Reading a minibinder interface on a yeast ferroxidase

The target, a ferroxidase from Saccharomycetales: MFRFTARLPRALPRLSRLPVVRPATAFPRIAQKHYSISTSGENVSLKIDNILDHEYSSLANTYLELLSDSLEELLEDYPQIDAELNHGVMTLSVAPGKTYVINKQPPNKQIWLSSPVSGPKRYDLIRGKWTTLRDGSELTKLLDEELSEELGVEVELEVEE

The starting binder, 79 residues long: NSNEKYVFVFKVEYLEDGEEANFFVIYKGIKASDTEKVERIAEEIRERVAKRNPGIKNVKVIPVPFKDMDEASEYIRSQ

Predicted starting complex, target first:
């Protein structure tokens, strides 16, 4: 994805890696999926925290706000980073053509990630952590890993109060 | 205006397990008149998504320009 010179029309050729994610369904509260860290498919639904709509809104907003604060600290040393949080949608640009989108998805009580590196991912709240049922990995740790690779330094985002 | 730079949201739509899904790829600083670049980026996204995800179908990439990230974010939120 390309930065243009004075003339149209050239895209920069950089492609993000995009893993497959399952789409949101009409019944998003409990997933009946079997994951590599789950002992059985019938127990997967017991790992997603059972929270009310207003609890989801508070927890998701708090997460994104803490993430925003941590990124603002990071950009003090890496001014090429640009992070904006707008009404439950965070955008994090780390290079031209490399912009993360991290947004609330209230109907599913999820946070959705569009990573320019690893592609789309969906996170549920599991024991207080935004976690993908696909493999049990946490959103924050994925961001730590991908930002560390991009910046060439160890990144550890602070998303706990 | 052909010299103005926009934030382009490339909405990637697809089917997975019979369900519609989407996600977003963002490019900042693209001139709206640079239609060839926009089309090239969209096709690159489509090809990579389809290649890396053999279990999904009907990959479609829709480029949408916005004046700034505030408008782009509102669009994403509404999807």
């Amino acid at each position: 994805m390309f930065r243009f010179t004075a003339r149209l029309p050239r895209a920069l050729p950089r492609l993000s890696r995009l893993p497959v994610v399952r789409p949101a369904t009409a019944f998003p509260r409990i997933a009946q999926k079997h994951y590599s860290i789950s002992t059985s498919g019938e127990n997967v639904s017991l790992k997603i925290d059972n929270i009310l709509d207003h609890e989801y809104s508070s927890l998701a907003n708090t997460y994104l706000e803490l993430l925003s604060d941590s990124l603002e600290e990071l950009l003090e040393d890496y001014p090429q980073i640009d992070a904006e949080l707008n009404h439950g949608v965070m955008t994090l640009s780390v290079a031209p053509g490399k912009t993360y989108v991290i947004n609330k998805q209230p109907p599913n009580k999820q946070i959705w990630l569009s990573s320019p590196v690893s592609g789309p991912k969906r996170y549920d709240l599991i024991r207080g952590k935004w976690t993908t049922l696909r493999d049990g990995s946490e959103l924050t740790k994925l961001l730590d890993e991908e930002l560390s690779e991009e910046l060439g330094v160890e990144v550890e985002l602070e998303v706990e109060e | 205006n052909s010299n103005e730079k926009y934030v382009f949201v490339f909405k990637v739509e697809y089917l997975e397990d019979g369900e519609e899904a989407n996600f977003f790829v963002i490019y900042k600083g693209i001139k709206a008149s640079d239609t060839e670049k926009v089309e090239r980026i969209a096709e690159e996204i489509r090809e990579r998504v389809a290649k890396r995800n053999p279990g999904i179908k009907n990959v479609k990439v829709i480029p949408v320009p916005f004046k700034d990230m505030d408008e782009a974010s509102e669009y994403i939120r509404s999807q």

The site lies mainly on the target's strands, with hydrophobic V89, V101 and W112, small polar T91, T99 and S114, and charged D82, E84 and R122. Loops add H87, P120 and R134. The binder meets it chiefly through its second strand and second helix.

All structures and binding changes here are computed, with none measured. Each round mutates the working design, the best so far, and is compared with it. Mutated positions always belong to the binder.

Q: Are E to K at position 16 and F to L at position 24 together neutral for binding? E16, in the first strand, rests against target R22. F24, in the second, makes a backbone hydrogen bond to target S114.

A: No, they are predicted to be very detrimental, and no reliable placement emerges. Lysine may repel the arginine, but the leucine could also be responsible.

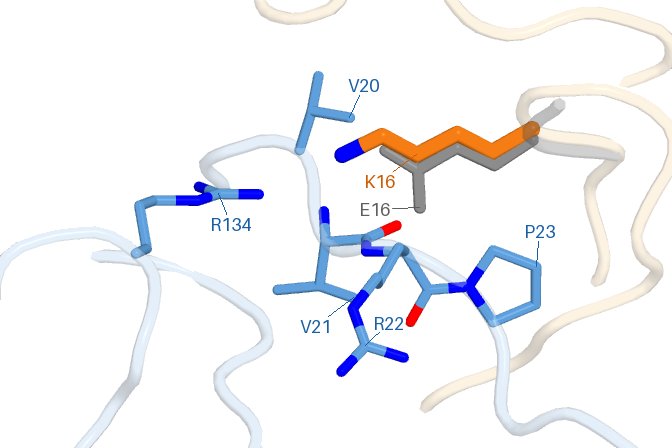
E to K at position 16 near target R22 and R134, with the old side chain gray, the new one orange and target residues blue. Dashes in these pictures mark polar contacts in a single prediction; the text goes by what most predictions agree on, which may be fewer bonds.

Q: Could you say whether N to G at position 53 with S to E at position 73 favors binding? Loop residue N53 has no lasting target contact, while S73, in the second helix, sits against target N86 and V89.

A: The pair is predicted to be strongly unfavorable, leaving the binding mode uncertain. Glutamate may crowd a snug spot near acidic target E84, or glycine may loosen the loop.

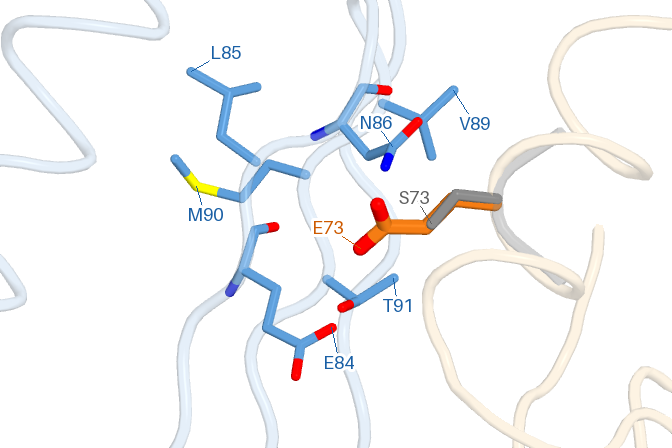
S to E at position 73, with target E84, N86 and V89.

Q: Does F to Y at position 24 make the binder less effective? F24 bonds to target S114 through its backbone.

A: No, predicted binding is about equal, so F24 stays. In a different pose, tyrosine keeps that bond and meets target V101. A backbone bond can plausibly survive either ring.

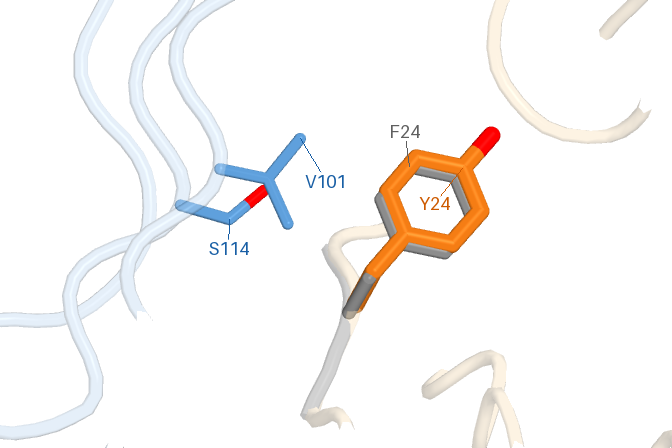
F to Y at position 24, with target V101 and S114.

Q: What do Y to F at position 14 and I to T at position 26 do to the interaction? Y14, in the first strand, grazes target P120. I26, in the second, lies against target T99 and V101.

A: They loosen it greatly in the prediction, and no dependable pose is found. Losing either the tyrosine hydroxyl or isoleucine's hydrophobic bulk could be the cause.

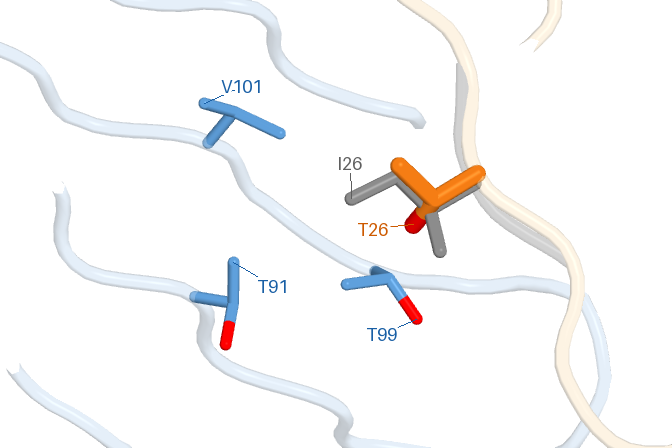
I to T at position 26, with target T91, T99 and V101.

Q: Do E to L at position 16 and N to Y at position 53 weaken or strengthen association? E16 contacts target R22, and N53 has no regular partner.

A: They are predicted to weaken it. The binder sits differently, with L16 brushing target R134 and Y53 against target P120. The lost negative charge may outweigh the ring's contact, though the effects cannot be separated.

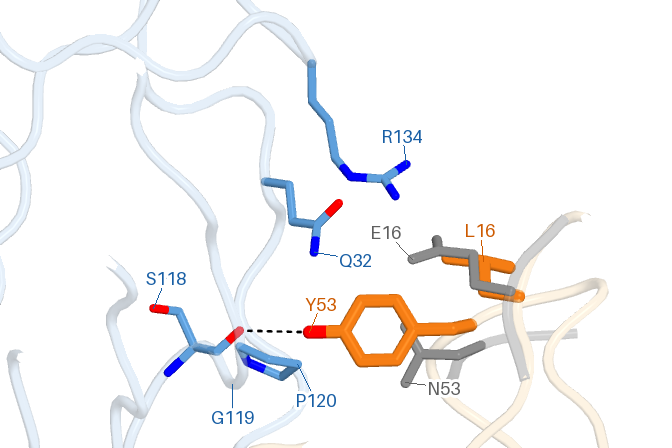
N to Y at position 53 and E to L at position 16, with target P120 and R134.

Q: Is I to E at position 26 neutral? Isoleucine covers target T99 and V101.

A: No, binding is predicted to suffer badly, with no trustworthy pose. Burying a charge against valine is probably costly. A need for hydrophobic bulk here would also fit the earlier threonine variant.

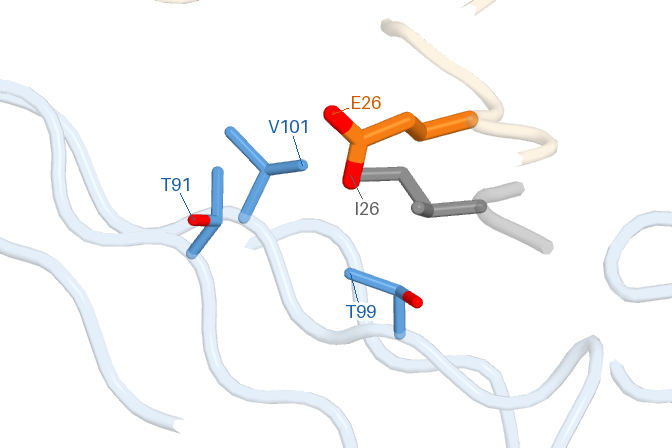
I to E at position 26, with target T91, T99 and V101.

Q: Is E to A at position 16 favorable? The glutamate lies against target R22.

A: No, it is predicted to be unfavorable, and the placement is uncertain. Variants with lysine, leucine and alanine here all fall behind, suggesting that an acid suits the nearby target arginines. The working design is still the starting one.

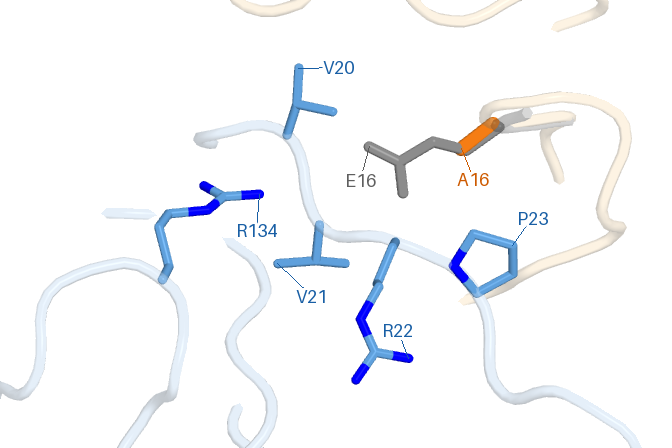
E to A at position 16, with target R22 and R134.

Q: Does N to H at position 53 make the binder less effective? This loop asparagine makes no consistent target contact.

A: No, it is predicted to be far more effective, and H53 enters the working design. The pose adjusts, and histidine lightly touches target S118, G119 and P120. Such faint contacts do not explain so large a gain.

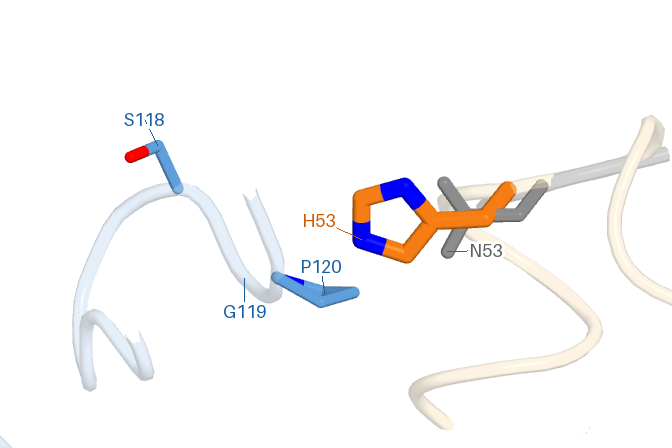
N to H at position 53, with target S118, G119 and P120.

Q: What do N to H at position 22 and M to L at position 69 do to the interaction? N22, in the second strand, skims target W112. M69, in the second helix, contacts target T91.

A: They tighten it in the prediction, and both are kept. H22 settles against target W112, and L69 against target E84 and T91. As the binder shifts, its Y14 stops pressing on target P120, while its D70 leaves the like-charged target E84 and hydrogen bonds to target H87. Ring contact and relieved repulsion may both help, but neither mutation can claim the credit alone.

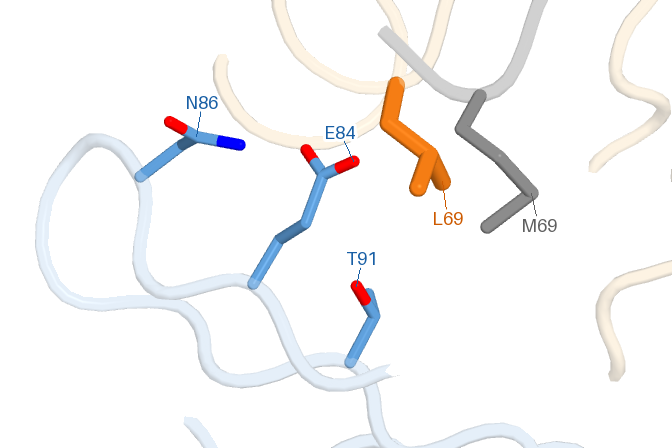
M to L at position 69, with target E84, N86 and T91.

Q: Does H to Y at position 22 weaken or strengthen association? Histidine rests against target W112.

A: It is predicted to weaken it, so H22 stays. Tyrosine still meets the tryptophan, in a shifted pose. The contacts leave this unexplained, though the larger ring may fit less well.

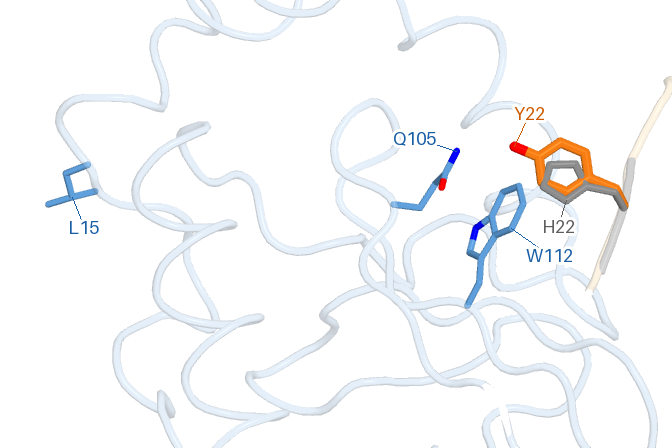
H to Y at position 22, with target Q105 and W112.

Q: Is Y to V at position 14 neutral? Y14 now hydrogen bonds to target R122.

A: No, it is predicted to be highly detrimental. Valine finds no lasting contact, and the binder moves, its D70 trading the bond to target H87 for a place near acidic target E84. Tyrosine's reach and hydroxyl probably help hold the pose.

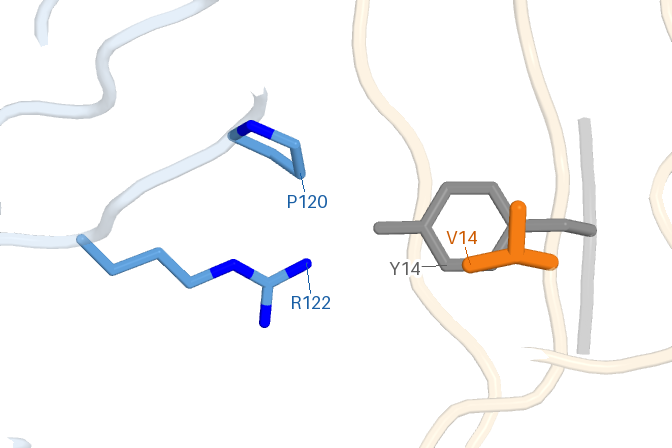
Y to V at position 14, with target P120 and R122.

Q: Could you say whether I to Y at position 76 is favorable? This second-helix isoleucine nestles among target V89, V101 and N103.

A: It is predicted to be very unfavorable, with no convincing placement. A long, rigid ring probably overfills the space that suits isoleucine.

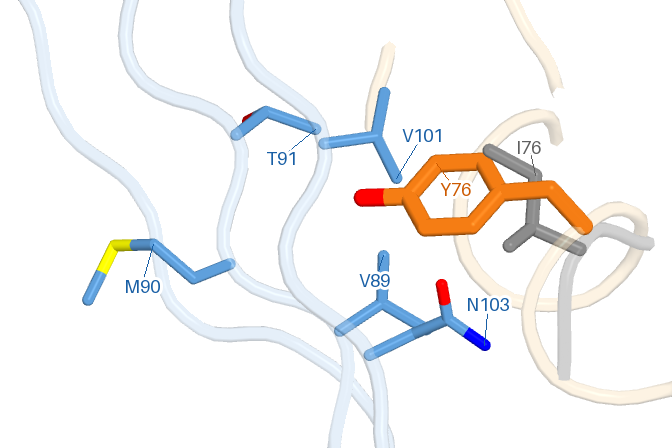
I to Y at position 76, with target V89, V101 and N103.

Q: Do F to N at position 23 and E to A at position 74 make the binder less effective? F23, in the second strand, covers target S114 and P120. E74, in the second helix, just reaches target H87.

A: Yes, predicted binding is far weaker. N23 retains only target P120, and A74 loses contact. Binder R52 moves against target G119 and P120, while binder D70 gives up its bond to target H87 and nears target E84. Losing the aromatic surface is a plausible cause, but it is not tested alone.

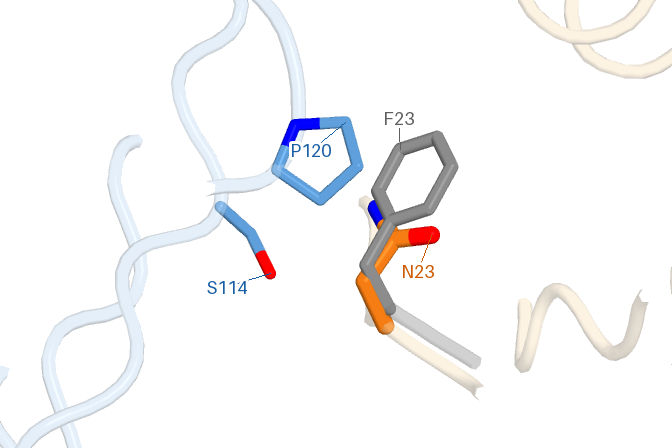
F to N at position 23, with target S114 and P120.

Q: What does A to L at position 21 do to the interaction? This second-strand alanine only grazes target R122.

A: It is predicted to tighten it, and L21 joins the working design. Leucine lies against target W112 and R122, probably filling space that alanine leaves empty. Binder Y14 also regains target P120, and binder K28 hydrogen bonds to target S93.

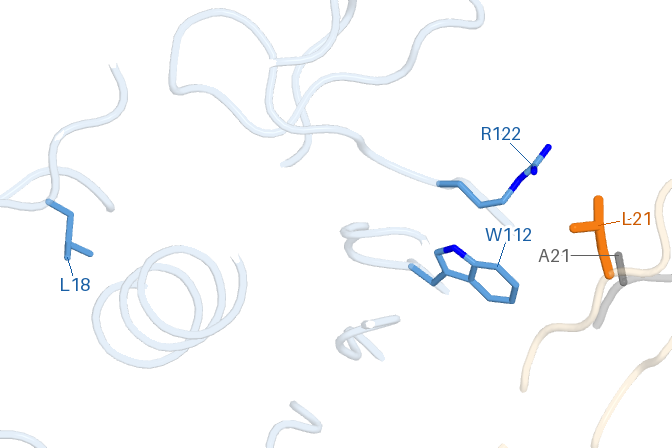
A to L at position 21, with target W112 and R122.

Q: Does D to R at position 70 weaken or strengthen association? D70, in the second helix, hydrogen bonds to target H87.

A: Neither, by prediction, and D70 stays. Arginine merely brushes target N86 and H87, and binder E74 loses its hold on that histidine. These contacts seem dispensable, or their loss may be offset by a charge better suited to target E84.

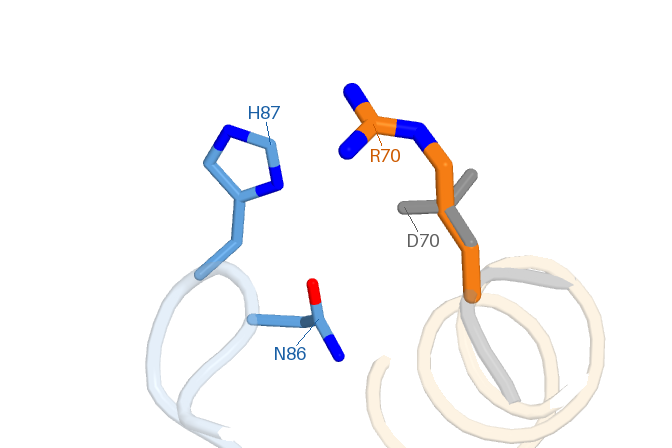
D to R at position 70, with target N86 and H87.

Q: Are V to A at position 9 and K to E at position 28 together neutral? V9, in the first strand, has no regular target contact. K28, in the second, forms a salt bridge with target D82 and hydrogen bonds to target S93.

A: No, they are predicted to be detrimental and are dropped. A9 remains out of contact, E28 faces the like charge of target D82, and binder F24 slips off target V101. Repulsion is the likely reason, although alanine might also disturb the binder's fold.

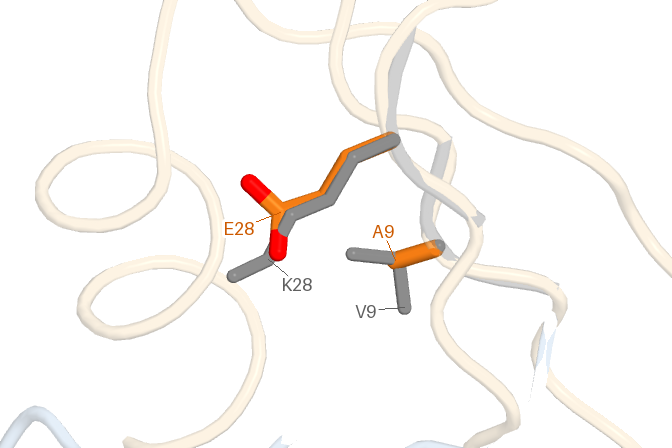
K to E at position 28 and V to A at position 9, with no target residue close enough to be drawn.

The best design overall carries L21, H22, H53 and L69, and is predicted to bind far better than the start, with a confidently modelled interface.

Its sequence: NSNEKYVFVFKVEYLEDGEELHFFVIYKGIKASDTEKVERIAEEIRERVAKRHPGIKNVKVIPVPFKDLDEASEYIRSQ

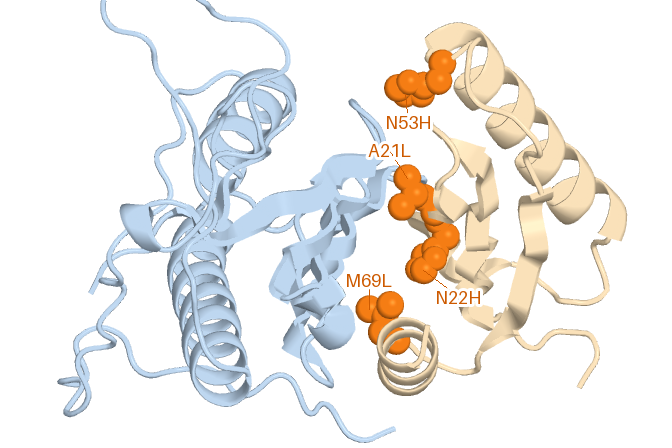
The whole final complex, with the target pale blue, the binder pale orange and side chains that differ from the start as orange spheres.

For this target, the predictions favor a binder strand that hydrogen bonds through its position 24 backbone to target S114, with either F or Y there. They favor branched hydrophobic side chains at 26 and 76 around target V101, and leucine at 21 against target W112 and R122. Tyrosine at 14 suits target P120, histidine beats tyrosine at 22, and histidine at 53 helps despite having no firm final contact. F23, L69 and a small S73 also look suitable, though only paired mutations support them.

The favored charges complement the target: an acid at 16, which ends up salt-bridged to target R134, and probably a base at 28 for target D82. Position 70 tolerates either charge. The predictions argue against removing the acid at 16, burying charge at 26, shrinking 14, putting a bulky ring at 76 or facing target D82 with another acid.